Changes at the interface of a designed binder for a HigA-family antidote protein

The surface that this binder covers is a mostly helical face of an addiction module antidote protein of the HigA family, from Dyella. One end is oily and rich in aromatic rings, while the other mixes leucines with charged side chains. Proteins of this family are typically the antitoxin halves of toxin-antitoxin pairs. The binder is a small helical protein of 82 residues. Both the structures and the outcomes described here were computed by a prediction model, not measured, and real binding may differ.

Target sequence: MQLDNTAPLRDPGVVLRDDYLRPLAWSTRDLAQSSGVPAWLLRRIMKGAPLHAEEAFRLGVALRTSPFYWLALQARYDLWRFECELAQD

Starting binder sequence: MDDEVDEFIRLFRLLAEAFARVLETYPDRPDRIEDLAERKIEEMREALDLPEDGPEDEPFERSLDRLSDAIAAAAREIRRAR

In the starting model, the binder's first two helices did most of the work. Phe8, Met44, Ala47, Leu48 and Phe60 gathered around the target's Phe68, and Leu50 covered Phe57. Farther along, Leu15, Phe19, Val22 and Leu36 ran over the target's Ala75 to Glu83. Tyr26 and Arg29, in the loop between the helices, reached Leu86. Lys40 formed a salt bridge with Asp78, and Glu43 a hydrogen bond with His52. This was the first working design.

The first mutant combined two helix 1 mutations, Leu15 to His and Phe19 to Met. Its predicted verdict was a badly impaired binder. Leu15 had rested on the target's Ala75 and Arg76, and Phe19 on Leu79; with both changed, the model could not place the binder with any certainty. Putting a polar ring where a leucine had been may have contributed, but the two mutations were not separated. The working design stayed as it was.

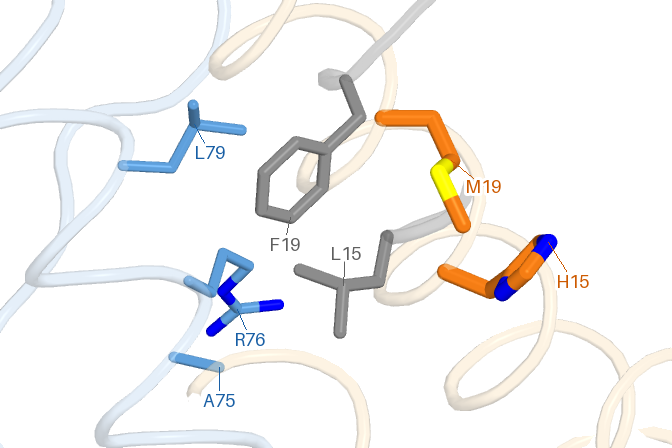
Leu15 to His and Phe19 to Met, laid onto the earlier design's pose, with the old side chains in gray, the new ones in orange and the target's Ala75, Arg76 and Leu79 in blue. These views use one predicted model apiece and draw its polar contacts as dashes; only those that persist from model to model count as bonds in the text.

The next mutant changed Leu50 to Ser, near the end of helix 2. In terms of binding the target, this presumably made the binder inferior to the working design. Both side chains touched the target's Phe57, and Leu11 even picked up a contact with Leu3. The likely reason is size and polarity: serine offers an aromatic ring far less oily surface than leucine does. The mutation was dropped.

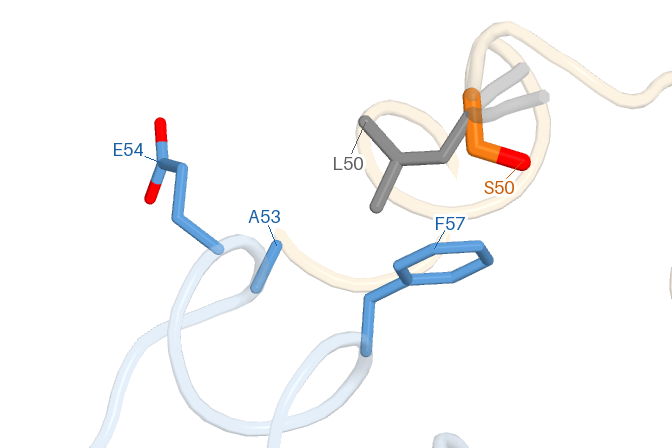
Leu50 to Ser, beside the target's Ala53, Glu54 and Phe57.

Then came Phe8 to Leu in helix 1 together with Arg29 to Met in the loop. On a quick pass, the pair seemed to hurt predicted binding severely. Phe8 had lain against the target's Phe68 and Arg29 against Leu86, but the mutant gave no dependable placement in which to look for either contact. Nothing here shows which mutation did the harm, and the working design was kept.

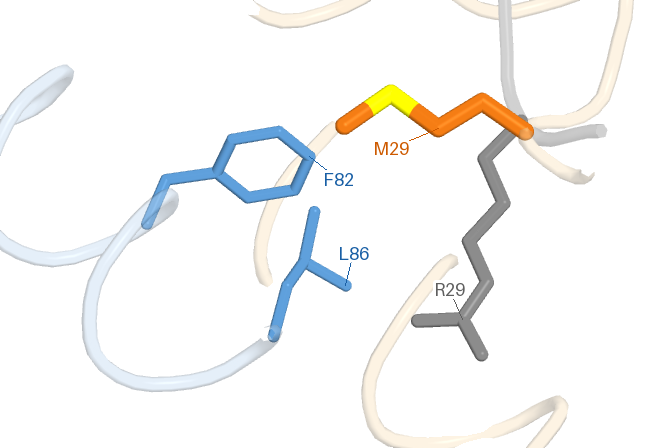
Arg29 to Met, with the target's Phe82 and Leu86.

Glu43 to Pro was evaluated alone, in the middle of helix 2. This mutant was predicted to bind far more weakly than the working design. Glu43 had formed a hydrogen bond with the target's His52; with proline there, the model no longer settled on a pose. Proline is a poor fit inside a helix and has no polar side chain, so both the helix and the hydrogen bond may have suffered. It was not carried forward.

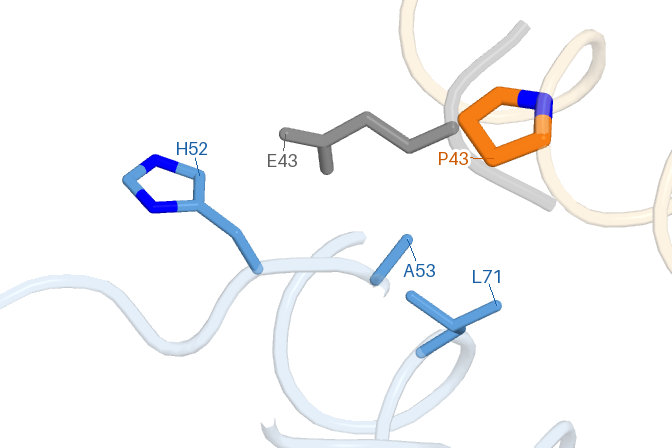
Glu43 to Pro, with the target's His52, Ala53 and Leu71.

Position 43 was changed again, this time to Asp, along with Glu4 to Ser near the start of helix 1. The predicted verdict was an equivalent binder. Glu4 had only brushed the target's Arg64 and Ser66, and Ser4 kept no lasting contact. Asp43 lost the hydrogen bond to His52 and made only slight contact with His52, Ala53 and Leu71. Aspartate keeps the charge on a shorter side chain, which may explain the weaker reach. The working design did not change.

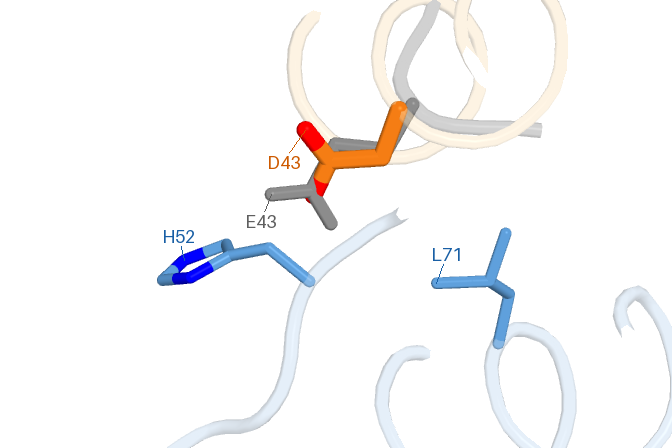
Glu43 to Asp, with the target's His52 and Leu71.

Met44 to Ser altered the neighboring helix 2 position. This mutation presumably made the binder far inferior to the working design at binding the target. Met44 had lain across the target's Phe68 and Leu71, whereas the serine mutant had no reliably modelled pose. A small polar side chain probably cannot replace methionine's long, oily one on this greasy patch. Met44 was retained.

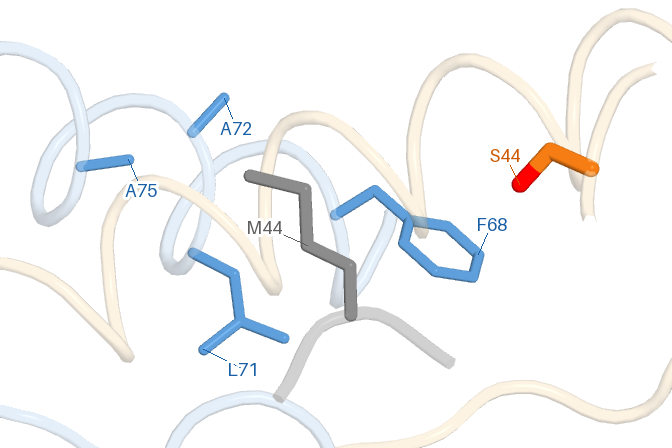
Met44 to Ser, laid onto the earlier design's pose, with the target's Phe68, Leu71, Ala72 and Ala75.

One turn further along helix 2, Leu48 was changed to Ile. A quick pass suggested that this was neutral for predicted binding. Both side chains sat against the target's Phe68, and Leu15 gained a contact with Ala72. Leucine and isoleucine are equally oily and nearly the same size, which fits the result. Leu48 stayed in the working design.

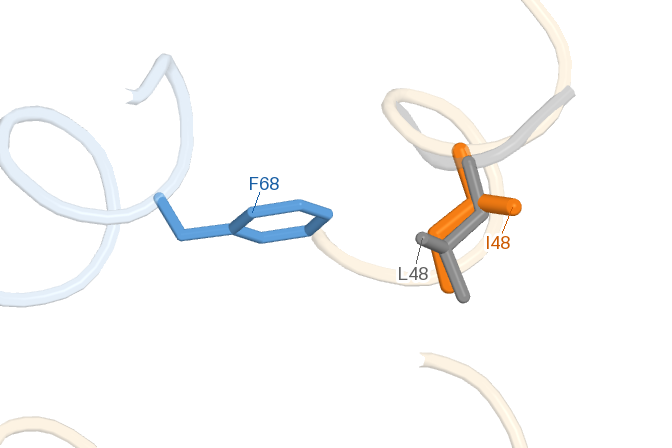
Leu48 to Ile, with the target's Phe68.

The next mutant joined Arg29 to Tyr, in the loop, with Phe60 to Asp, in helix 3. It was predicted to bind more weakly than the working design. Tyr29 kept the contact with the target's Leu86, but Asp60 lost Phe60's hold on Phe68. New contacts from Phe8 to Ser66 and Leu11 to Leu3, and a salt bridge from Arg32 to Glu85, did not make up the difference. Losing an aromatic side chain beside Phe68 is a plausible contributor, though the pair was not split. Neither mutation was kept.

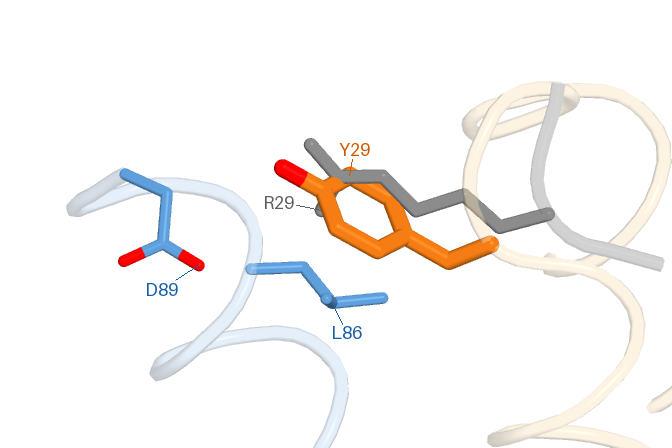
Arg29 to Tyr, with the target's Leu86 and Asp89.

Tyr26 to Leu was tested by itself in the same loop. The predicted verdict was a severely impaired binder. Tyr26 had covered the target's Glu83, Leu86 and Ala87, and the leucine mutant could not be placed with confidence. Leucine is oily too, so the missing piece may be the broad aromatic ring, the hydroxyl group or both. The tyrosine remained.

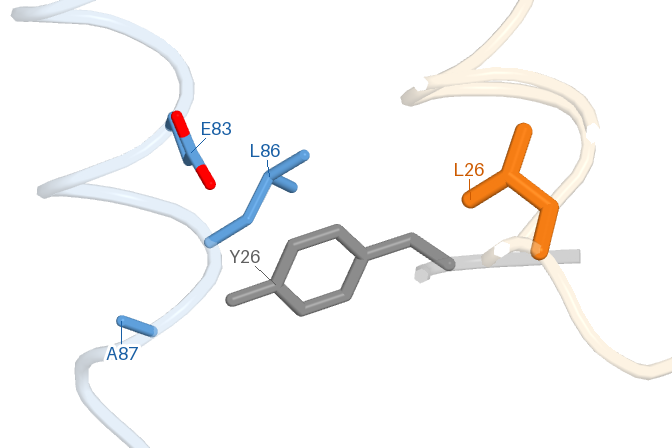
Tyr26 to Leu, laid onto the earlier design's pose, with the target's Glu83, Leu86 and Ala87.

Position 29 was then changed to His, together with Pro51 to Leu at the end of helix 2. In terms of binding the target, the pair presumably made the binder superior to the working design. His29 still covered Leu86. Pro51 had scarcely met Phe57, while Leu51 lay against Phe57, Pro67 and Phe68. Arg10 gained a hydrogen bond to the backbone of Leu3, Leu11 met Leu3 and Leu15 met Ala72, but Ala47 lost Phe68. The added oily contact at position 51 may have helped, though the mutations were not separated. Both entered the working design.

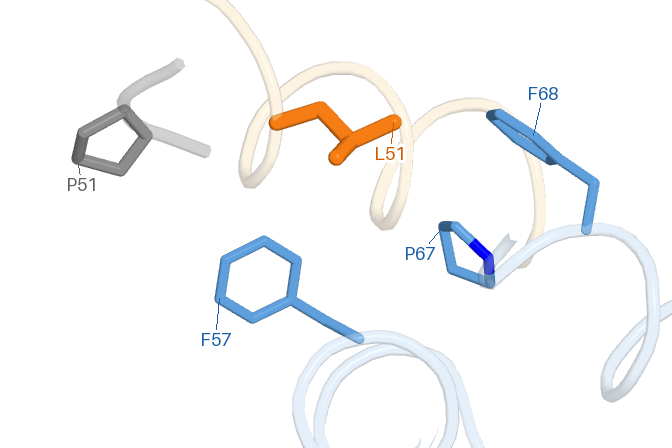
Pro51 to Leu, with the old binder laid onto the new pose, beside the target's Phe57, Pro67 and Phe68.

On that background, Glu7 to Ile in helix 1 was paired with Leu50 to Met in helix 2. The pair seemed neutral for predicted binding on a quick pass. Glu7 had made only a marginal contact with the target's Met1, and Ile7 made none that lasted. Met50 kept Glu54 and Phe57 and added Ala53, while Arg10 lost its hydrogen bond to Leu3. Methionine is another large, oily side chain, which may be why position 50 accepted it. The working design was unchanged.

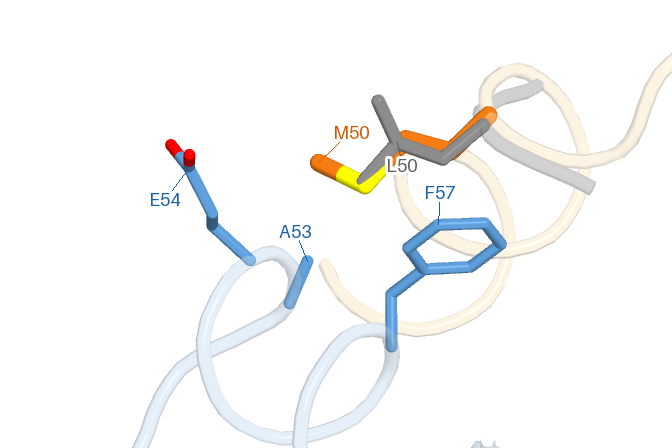
Leu50 to Met, with the target's Ala53, Glu54 and Phe57.

Lys40 to His, in helix 2, was evaluated alone. This mutant was predicted to bind more strongly than the working design. Lys40 had touched Ala75 and Asp78 and formed a salt bridge with Asp78. His40 kept both neighbors, added Gln74 and made a hydrogen bond with Asp78; Arg10 lost its bond to Leu3. Histidine's ring can both cover a surface and hydrogen bond, which may suit this mixed spot. His40 was carried forward.

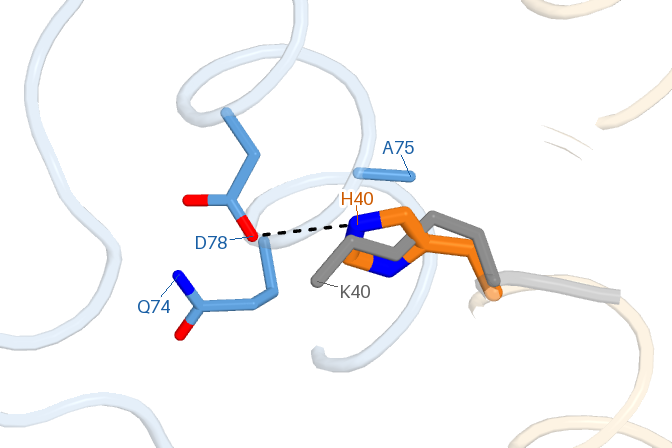
Lys40 to His, with the target's Gln74, Ala75 and Asp78.

The following mutant carried Phe8 to Asp in helix 1 and Glu43 to Gln in helix 2. Its predicted verdict was an improved binder. Asp8 still touched the target's Phe68 and gained a hydrogen bond with Ser66. Gln43 gave up the hydrogen bond to His52 but still lay against that residue, kept its side-chain hydrogen bond to the backbone of Ala53 and added contact with Leu71. Polar side chains able to hydrogen bond may suit both spots, but the contributions cannot be divided. Both mutations joined the working design.

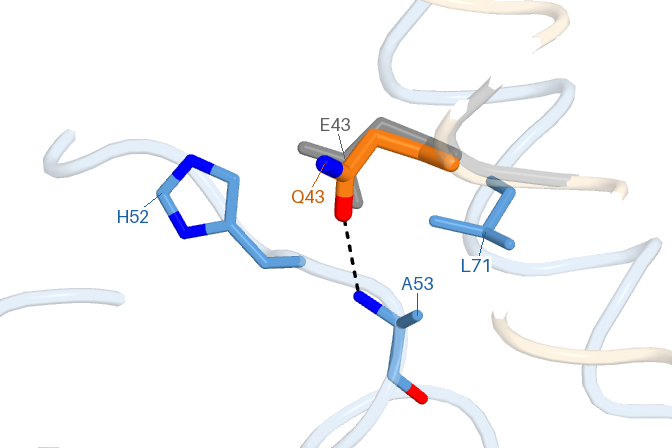
Glu43 to Gln, with the target's His52, Ala53 and Leu71.

Arg21 to Gln in helix 1 came with Leu50 to Phe in helix 2. In terms of binding the target, this mutant was presumably on par with the working design. Arg21 had formed a salt bridge with Glu83 while sitting near the like-charged Arg76; Gln21 had no lasting contact. Phe50 kept Glu54 and Phe57 and added Ala53. Loss of the salt bridge may have been offset by relief from the like charge or by the larger side chain at position 50. Neither mutation was adopted.

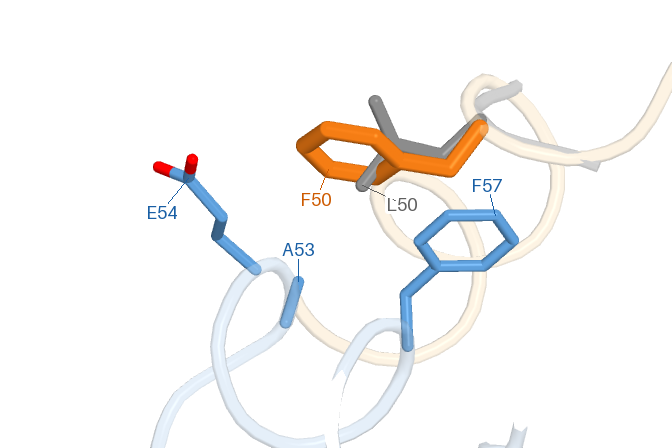
Leu50 to Phe, with the target's Ala53, Glu54 and Phe57.

Thr25 to Arg, at the end of helix 1, was joined with Met44 to His. On a quick pass, the two seemed to hurt predicted binding badly. Arg25 gained a salt bridge with Glu83, where Thr25 had made no steady contact. His44 kept Phe68 and Leu71 but lost Ala72. Ala47 gained Phe68, while Leu11 lost Tyr69, Phe12 lost Phe68 and Ala18 lost Arg76. Histidine is more polar than methionine, a possible reason for the poor showing, although Arg25 was present too. The working design stood.

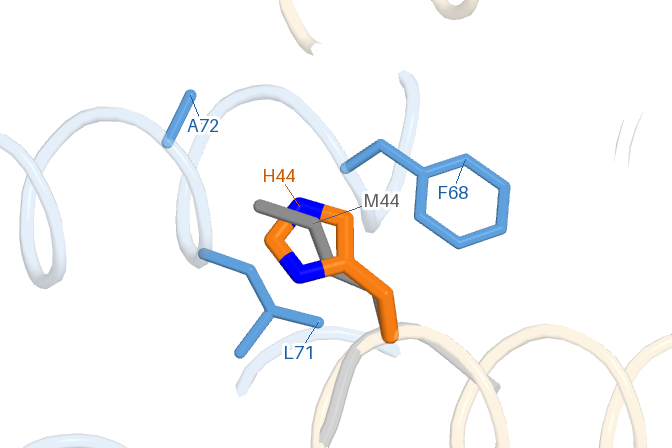
Met44 to His, with the target's Phe68, Leu71 and Ala72.

The next mutant paired Phe12 to Tyr with Ala18 to Gly, both in helix 1. It was predicted to bind much more weakly than the working design. Tyr12 still met Phe68, but Gly18 lost Ala18's contact with Arg76 and only grazed Leu79. Leu11 lost Leu3 and Met44 lost Ala72, while Ala47 gained Phe68 and Arg21 moved away from Arg76. These modest shifts do not fully explain so large a drop. Phe12 and Ala18 were kept.

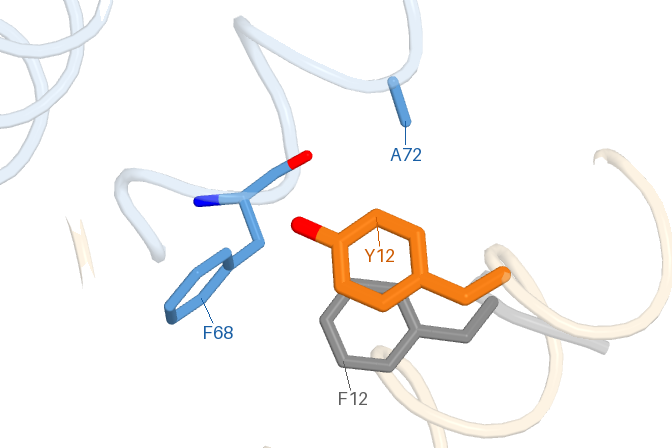
Phe12 to Tyr, with the target's Phe68 and Ala72.

Phe12 to Trp was then combined with Arg21 to Phe. The predicted verdict was a severely impaired binder. Trp12 kept Phe68, but Phe21 lost the salt bridge to Glu83 and made no steady contact. Contacts from Leu11 to Tyr69, Ala18 to Arg76 and Leu36 to Leu79 also went. Ala47 and Leu67 gained Phe68, and Glu4 gained a hydrogen bond to the backbone of Ser66. An oily ring may suit the charged surroundings of position 21 poorly, but the larger ring at 12 could equally be at fault. The working design was unaltered.

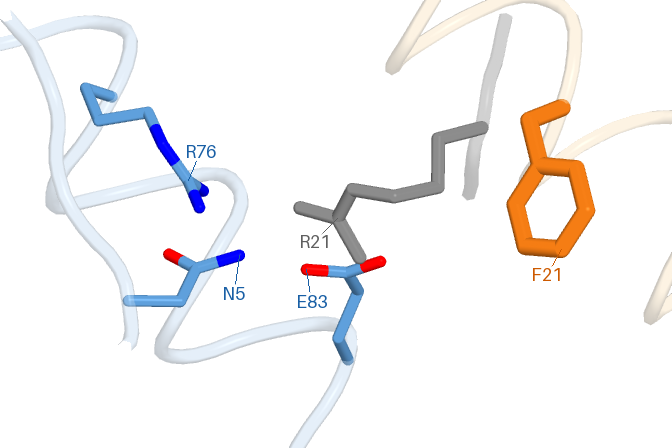
Arg21 to Phe, with the target's Asn5, Arg76 and Glu83.

Glu4 to Gln was tried with Tyr26 to Phe. In terms of binding the target, the pair presumably left the binder on par with the working design. Gln4 gained contact with Ser66, and Phe26 kept Glu83, Leu86 and Ala87. Leu11 lost Leu3 and Tyr69, and Leu50 lost Glu54. Phenylalanine differs from tyrosine only by the missing hydroxyl, so the ring itself may be what matters here. Neither mutation was carried forward.

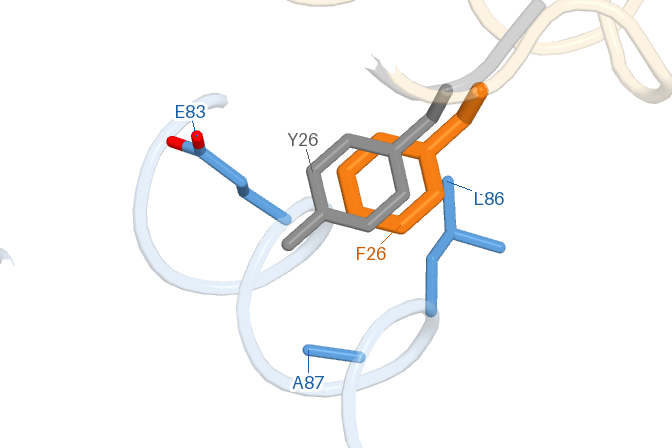
Tyr26 to Phe, with the target's Glu83, Leu86 and Ala87.

Leu14 to Glu and Val22 to Ser, both in helix 1, were made together. A quick pass found them seemingly neutral for predicted binding. Glu14 exchanged an oily contact with Leu3 for a salt bridge with Arg76. Ser22 kept Leu79 and added a hydrogen bond to Glu83. Leu11 lost Leu3, and Arg21 lost both its salt bridge to Glu83 and its position near Arg76. The new polar contacts may have balanced the losses. The working design was left as it stood.

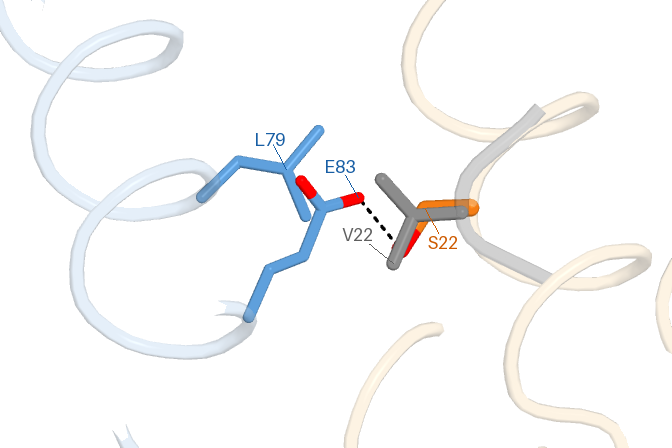
Val22 to Ser, with the target's Leu79 and Glu83.

The best design overall was therefore the mutant that introduced Asp8 and Gln43, which also carried His29, His40 and Leu51. It was predicted to be far better than the starting binder, with a confidently modelled interface.

Best binder sequence: MDDEVDEDIRLFRLLAEAFARVLETYPDHPDRIEDLAERHIEQMREALDLLEDGPEDEPFERSLDRLSDAIAAAAREIRRAR

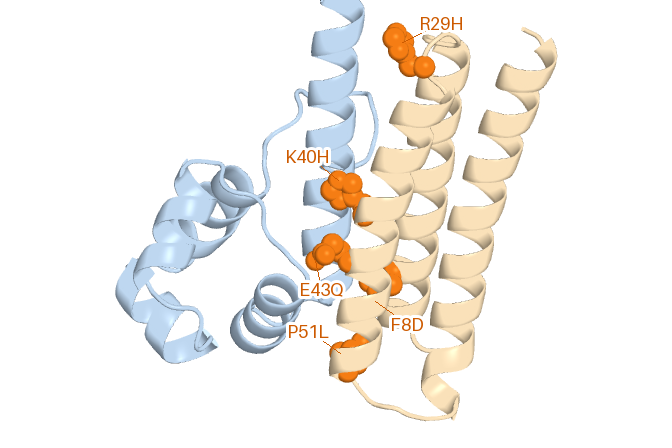
The whole complex, with the target in pale blue, the binder in pale orange and the side chains that differ from the start shown as orange spheres.

Taken together, the predictions favor a binder that treats the two ends of this surface differently. Around the target's Phe57, Phe68 and Leu71, they favor large, oily side chains. Met44 is the clearest case: serine alone was strongly unfavorable, and histidine also did poorly, though in company. Position 50 accepted methionine and phenylalanine alongside other mutations, but serine alone weakened the prediction. Leucine and isoleucine served equally well at 48, and Leu51 came in with a favorable pair. Phe12 is best left alone, since both mutants that changed it fared badly, though never by that change alone.

At the rim, polar groups have a place. His40, tested alone, was favored beside Gln74, Ala75 and Asp78. Position 43 tolerated Asp and accepted Gln in combinations, but proline should be avoided there. Asp8 beside Ser66 was part of a favorable pair, so its own value is unsettled. Near Glu83 and Leu86, position 26 appears to want an aromatic ring, with or without the hydroxyl, and not leucine. His29 also arrived in a favorable pair, which leaves its share unknown. The salt bridge from Arg21 to Glu83 looks dispensable, as mutants without it could still match the working design. A new charged contact is no guarantee either: Arg25 gained one in a mutant that fared far worse.